# Antibody Fv variants against a STAS domain-containing protein

Target, a STAS domain-containing protein: MSEHALERINGVSWPPPSDHAHLYAGAGLLLVELRGDIDLAAVLHVHPWLDSVAALPARLYIVDLRPTTFIDSNGLGMVLRFRERVGRADMDFGLLCTRHTHRLLRAHGAWDVLSPAATLGEVLAGRRRRSAR

Starting Fv, numbered sequentially along each chain: VH: DVQLQESGPSLVKPSQTLSLTCSVTGDSIKGNFWSWIRKFPGNRLEYMGYVHNKDFTFYNPSLKSRISITRDTSKNQYYLDLNSVTTEDTATYYCANYNFDYWGQGTLVTVSA VL: DIVLTQSPATLSVTPGNSVSLSCRASQSIDYYLHWYQQKSHESPRLLIKYASTLESGIPSRFRGRGRGTRFRLSINSVETEDFGMYFCQQSESPPWTFGGGTKLEIK

Predicted starting complex, target first:
Amino acid sequence: MSEHALERINGVSWPPPSDHAHLYAGAGLLLVELRGDIDLAAVLHVHPWLDSVAALPARLYIVDLRPTTFIDSNGLGMVLRFRERVGRADMDFGLLCTRHTHRLLRAHGAWDVLSPAATLGEVLAGRRRRSAR
Amino acid sequence: DVQLQESGPSLVKPSQTLSLTCSVTGDSIKGNFWSWIRKFPGNRLEYMGYVHNKDFTFYNPSLKSRISITRDTSKNQYYLDLNSVTTEDTATYYCANYNFDYWGQGTLVTVSA
Amino acid sequence: DIVLTQSPATLSVTPGNSVSLSCRASQSIDYYLHWYQQKSHESPRLLIKYASTLESGIPSRFRGRGRGTRFRLSINSVETEDFGMYFCQQSESPPWTFGGGTKLEIK
Repeated sequence: MSEHALERINGVSWPPPSDHAHLYAGAGLLLVELRGDIDLAAVLHVHPWLDSVAALPARLYIVDLRPTTFIDSNGLGMVLRFRERVGRADMDFGLLCTRHTHRLLRAHGAWDVLSPAATLGEVLAGRRRRSAR
Repeated sequence: DVQLQESGPSLVKPSQTLSLTCSVTGDSIKGNFWSWIRKFPGNRLEYMGYVHNKDFTFYNPSLKSRISITRDTSKNQYYLDLNSVTTEDTATYYCANYNFDYWGQGTLVTVSA
Repeated sequence: DIVLTQSPATLSVTPGNSVSLSCRASQSIDYYLHWYQQKSHESPRLLIKYASTLESGIPSRFRGRGRGTRFRLSINSVETEDFGMYFCQQSESPPWTFGGGTKLEIK
């Protein structure tokens, strides 16, 4: 599955909460793209919308932090709550981020829990290994 | 304004397939998730499932693979097919968007010989 | 499936008085509980989302509370247009399920 196979979810009946969050869908995957500065102000609008995303039954939920410019403890807390909400096993959740964001995840002790990857292909490969166990 | 409207037969014979159409205006069907819900006599509501596209659907396990929900983006419509119906499938059928902000008016479908 | 039990089944009230409707979940659904109103010959109408958040355009006399397994919908000073059916619905775990409803009727 390439990122080009995902469709943007942006209908009038389900508008994005702000410019900070976009939803993409395809083949049973939901990808939440977080953009810009993900701080308390962004979280106030994005968190309720993420609850509606988590309610959609899907096979894999991905949070994509690659377009973020900044994320603080409020933003990270939101991502961690979303992970907890959508599944208890790592095979139901994946995280995409840049190497720059790796340091932030390690500093907050979130690296092992979120298991970040650089590409969609790496997320899918990690899920297959865990499912085989 | 987003509007949904159900259409289809009001009477279906047992063992046949119940087929309904939801016509959507004011929004593109391609960029969203679209649901079917039914209300039985006695006011019990049942979530039936949703469609995004052919590779991304959800069906209530209670319907045991009798259900198919599909879409046609060129007509801005989506469809319910429920096969092998019985009198227990008599209900008012609603289309609605993912988060149930928008509902159709509902259409009563009676399953009778 | 998560079972939602609404009580009472029927509630008779004189306009101007206040009422409270209950919804109980068979397991914790955190705050993923929504309330709908349905009047005769109409579609369901969303009133409250996520236990306590009032939907746009809904009068402030409607108030939702609860978390976990026990939820309430309150209507302060019931008006004649409020009579009808009220349903709770959970979005914690698929399939989404609805309560059996409470009929609010004039006393």

All structures and binding effects here are computational predictions and would need testing at the bench.

## Round 1: light Y50→T/E92→N

Light Y50 packs against target D51 and hydrogen-bonds to the S52 backbone, while light E92 forms a salt bridge with target R85. The pair is predicted to be beneficial and becomes the template. Light T50 makes no lasting contact, but the light N92 backbone bonds to target R85 and R88, suggesting that the salt bridge is dispensable.

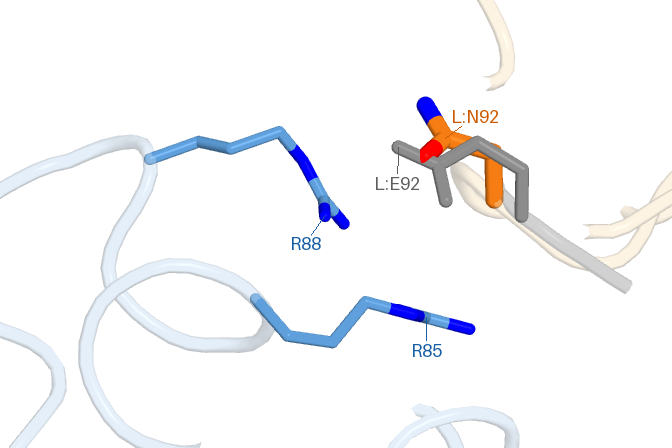
Light E92→N beside target R85 and R88, with the old side chain gray, the new one orange and target residues blue. Only one of the repeated predictions is pictured each time, with dashes for its possible hydrogen bonds; the description keeps to bonds found in a majority of the models.

## Round 2: heavy G31→N/D55→E, light T50→Y

Heavy G31 shares a backbone hydrogen bond with target N10, heavy D55 grazes target A27 and G28, and light T50 lacks a stable partner. The predicted effect is strongly deleterious, so the template stands. No reliable binding mode emerges, leaving the cause unexplained.

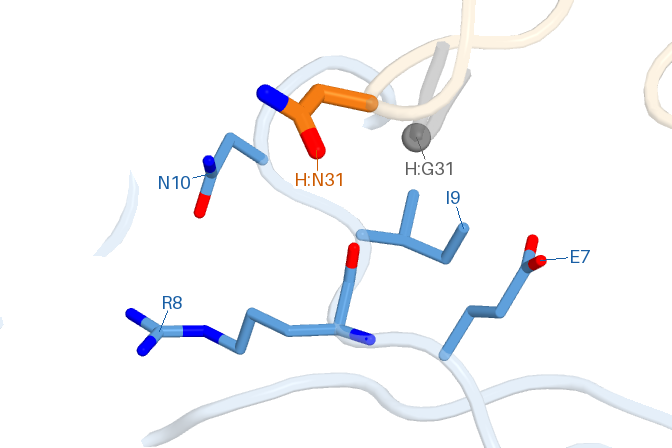
Heavy G31→N with target E7 through N10.

## Round 3: heavy D27→N, light S93→Q

Heavy D27 lies against target G11 and V12 and hydrogen-bonds to V12 and S13; light S93 only brushes target R88. These mutations are predicted to be strongly deleterious and are dropped. The complex cannot be modelled confidently. Asparagine swaps an acceptor oxygen for a donor group, which may disrupt the bonding to this target loop.

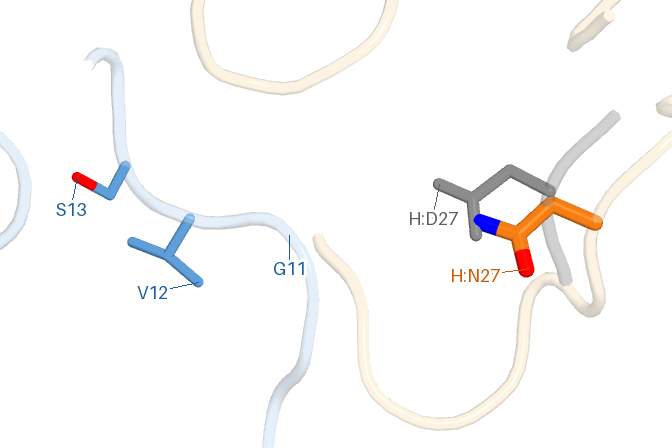
Heavy D27→N with target G11, V12 and S13.

## Round 4: heavy G31→N/H52→F

Heavy G31 bonds to the target N10 backbone, and heavy H52 hydrogen-bonds to target E7 and touches A25. This combination, predicted to be beneficial, becomes the template. Heavy N31 packs against target E7, and heavy F52 against E7, I9 and A25. Added nonpolar packing may outweigh the loss of both the histidine's bond and heavy R71's salt bridge to target E7.

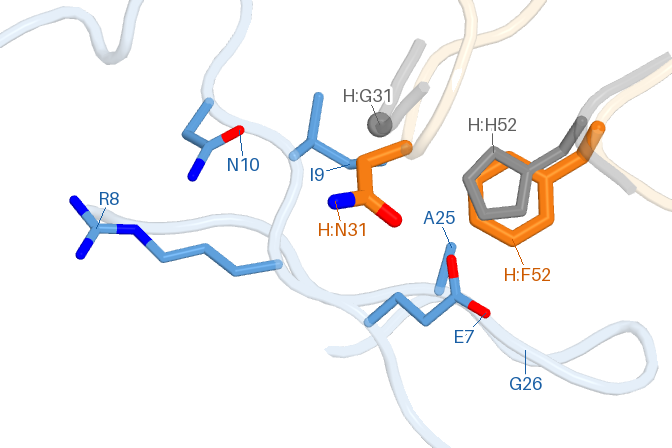
Heavy H52→F and G31→N with target E7 through N10, A25 and G26.

## Round 5: heavy F56→S, light Y31→S

Heavy F56 covers target A25, G26, G28, L29, L30 and A58. Light Y31 packs against and hydrogen-bonds to target D51 and R81. The double mutation is predicted to be strongly deleterious and is discarded. No dependable pose is found, plausibly because serine cannot fill the space left by either ring.

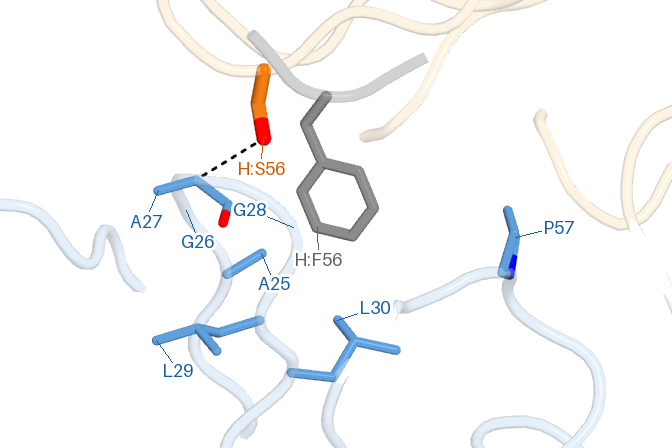
Heavy F56→S with target A25 through L30 and P57.

## Round 6: heavy F56→Y/Y98→M

Heavy F56 occupies the target patch around A25 and L30, while heavy Y98 packs against and hydrogen-bonds to target W14. The prediction is deleterious, and the template is kept. Heavy Y56 bonds to the target P57 backbone but leaves L29, L30 and A58. Heavy M98 touches target W14 and L56 without a hydrogen bond. Either the displaced ring or the missing tyrosine could be responsible.

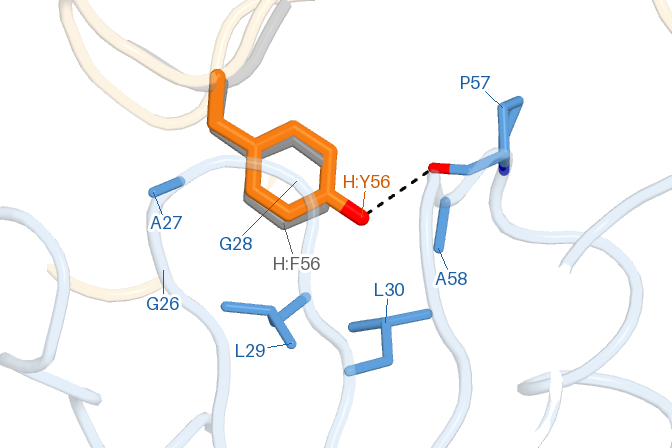
Heavy F56→Y with target G26 through L30, P57 and A58.

## Round 7: heavy F58→Y/N99→P, light T50→Y

Heavy F58 rests on target P57, heavy N99 has no persistent contact, and light T50 skims target D51. Together the mutations are predicted to be beneficial, and all enter the template. Heavy Y58 stays on target P57, and heavy P99 packs against W14. The restored light Y50 lies against target D51 and hydrogen-bonds to S52. Fuller coverage of these sites probably helps, though no single mutation can be credited.

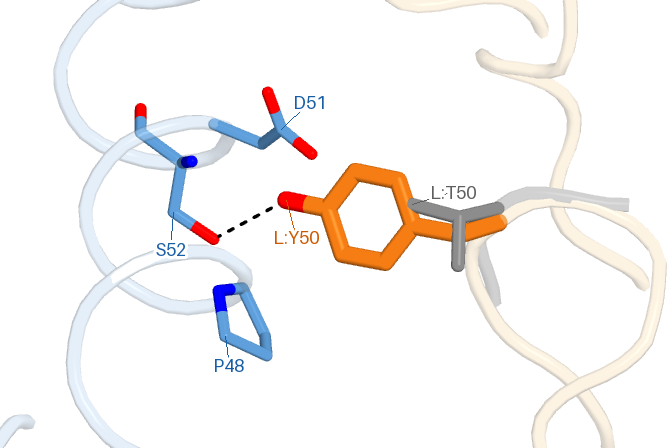
Light T50→Y with target P48, D51 and S52.

## Round 8: heavy D27→T/F33→L, light Y31→Q

Heavy D27 engages target G11 through S13, heavy F33 packs against target W14, A25, L30 and L56, and light Y31 bonds to target D51. This set is predicted to be deleterious and is not retained. The Fv shifts: heavy T27 disengages, heavy L33 keeps only target L56, and light Q31 just reaches target P48. The losses at all three sites likely contribute.

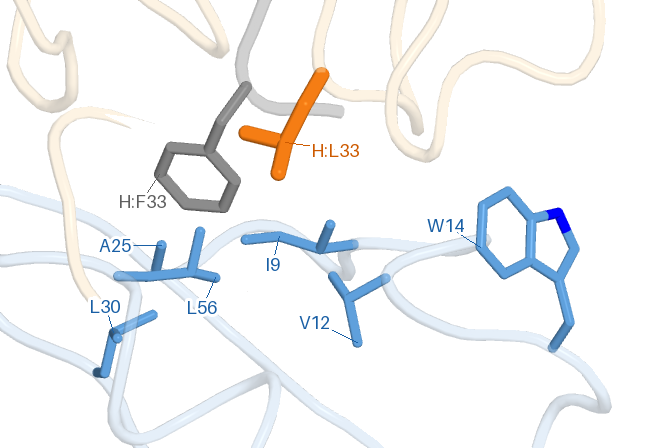
Heavy F33→L with target I9, V12, W14, A25, L30 and L56.

## Round 9: heavy F52→H/Y98→H

Heavy F52 contacts target E7, I9 and A25. Heavy Y98 sits among target W14, S52 and L56, bonding to the S52 backbone. A strongly deleterious effect is predicted, leaving the template unchanged. Heavy H52 trades its packing for a bond to target E7; heavy H98 touches target L56 and bonds to W14 through its backbone, but loses S52. Smaller, more polar rings seem to fill these sites poorly.

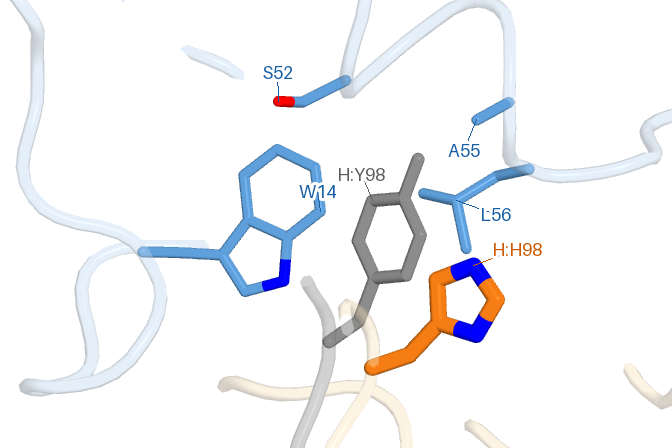
Heavy Y98→H with target W14, S52, A55 and L56.

## Round 10: heavy D55→N, light D30→N

Heavy D55 is at the fringe of target A27 and G28, and light D30 forms a salt bridge with target R88. Removing both charges is predicted to be neutral, and the template remains. Heavy N55 stays peripheral and light N30 loses contact, suggesting that the bridge contributes little.

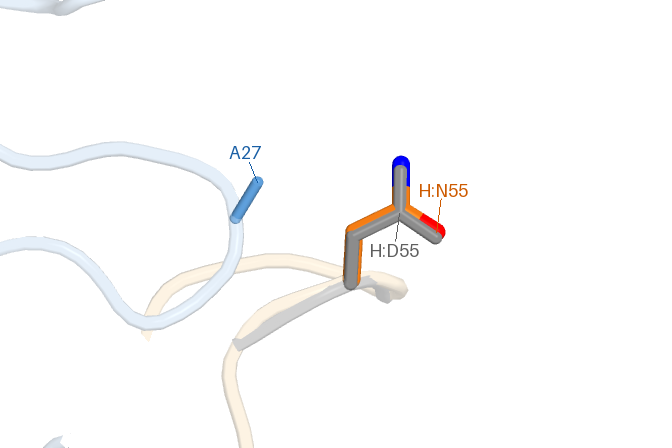
Heavy D55→N beside target A27.

## Round 11: heavy Y50→F, light S91→D

Heavy Y50 packs against target L56 and P57 and bonds to the P57 backbone; the light S91 backbone bonds to target R85. The predicted result is neutral, so neither mutation is adopted. Heavy F50 preserves the packing, while light D91 keeps its backbone bond and touches target A55. The tyrosine's hydroxyl appears expendable, unless new contacts offset its loss.

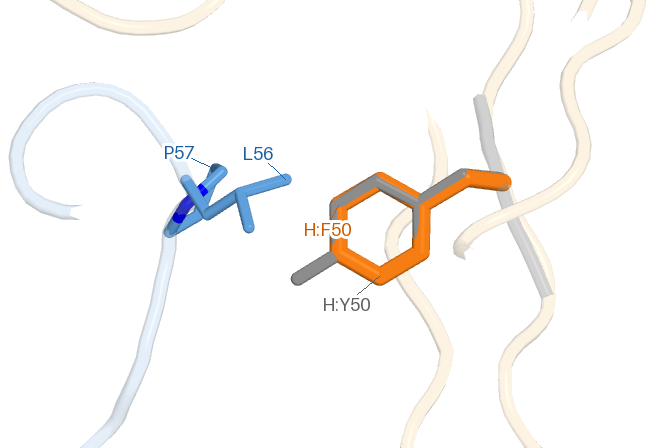
Heavy Y50→F with target L56 and P57.

## Round 12: heavy N31→G/Y98→S, light Y31→G

Heavy N31 contacts target N10 and G11, heavy Y98 spans target W14, S52 and L56, and light Y31 engages target D51. Shrinking all three is predicted to be strongly deleterious, and the template stays. No convincing pose results. The two tyrosines are the likelier cause, since earlier templates dock with heavy G31.

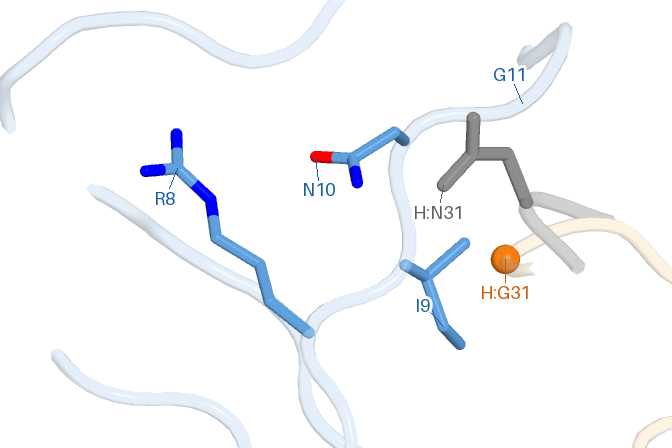
Heavy N31→G with target R8 through G11.

## Round 13: heavy D55→M/D101→Y

Heavy D55 grazes target A27 and G28, and heavy D101 grazes target S13. The mutations are predicted to be neutral and are not carried forward. Heavy M55 remains marginal and heavy Y101 finds no stable partner, so neither seems placed to add useful packing.

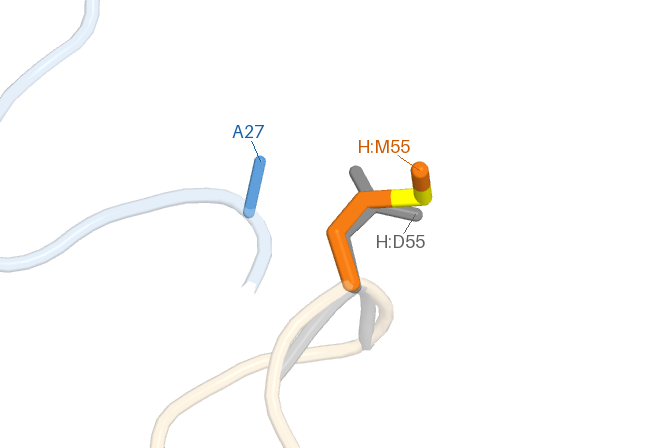
Heavy D55→M beside target A27.

## Round 14: heavy F33→L, light N92→D

Heavy F33 fills the space among target W14, A25, L30 and L56, and the light N92 backbone bonds to target R85. For this pair the prediction is strongly deleterious; the template is retained. Heavy L33 touches only target I9 and L56, and light D92 exchanges its bond for a salt bridge with target R88. As in round 8, leucine may underfill the aromatic site.

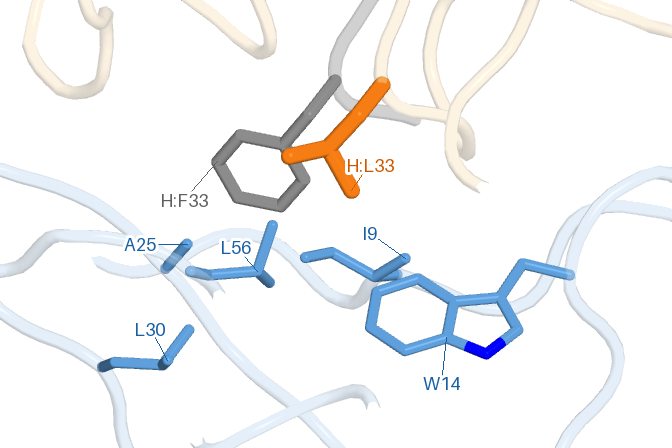
Heavy F33→L with target I9, W14, A25, L30 and L56.

## Round 15: heavy D27→N/F33→Y/F56→I

Heavy D27 bonds to target V12 and S13, while heavy F33 and F56 both pack against target A25 and L30. The combination is predicted to be strongly deleterious and is set aside. With no trustworthy pose, the cause is uncertain, although every earlier variant altering these positions also fares worse than its template.

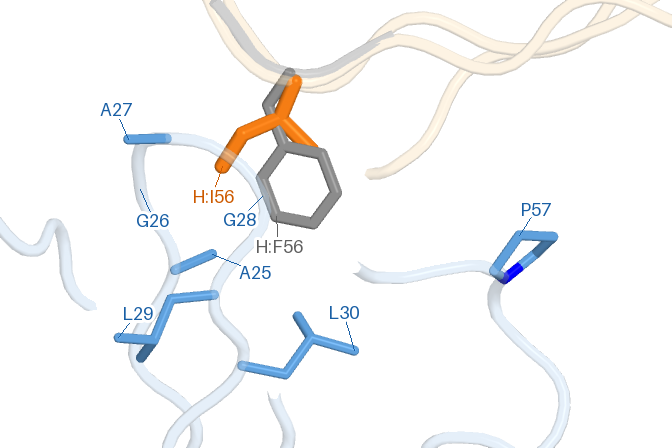
Heavy F56→I, overlaid on the template's pose, with target A25 through L30 and P57.

## The resulting design and the target's preferences

The best design is the round 7 template, carrying heavy G31→N/H52→F/F58→Y/N99→P and light E92→N. It has a confidently modelled interface and a large predicted advantage over the starting Fv.

Its sequence: VH: DVQLQESGPSLVKPSQTLSLTCSVTGDSIKNNFWSWIRKFPGNRLEYMGYVFNKDFTYYNPSLKSRISITRDTSKNQYYLDLNSVTTEDTATYYCANYPFDYWGQGTLVTVSA VL: DIVLTQSPATLSVTPGNSVSLSCRASQSIDYYLHWYQQKSHESPRLLIKYASTLESGIPSRFRGRGRGTRFRLSINSVETEDFGMYFCQQSNSPPWTFGGGTKLEIK

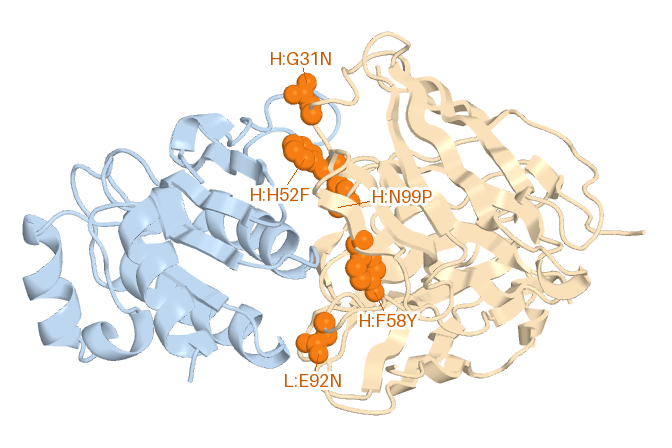
The final complex, with the target pale blue, the Fv pale orange and side chains that differ from the start as orange spheres.

The predictions favor aromatic coverage of the target's nonpolar surface: heavy F33, F52 and F56 around I9, A25 and L30, heavy Y98 with P99 at W14, and rings at heavy 50 and 58 over P57. Polar sites favor hydrogen-bonding side chains, with heavy D27 and N31 along target N10 through S13, and light Y31, Y32 and Y50 around target D51 and S52. Salt bridges to target E7, R85 and R88 appear dispensable, and heavy 55 and 101 offer little in the variants tried.

Because mutations are always combined, individual roles remain inferences. The predictions argue against replacing heavy D27, shrinking heavy F33, F52, F56 or Y98 or light Y31, and trading ring packing for an extra polar contact.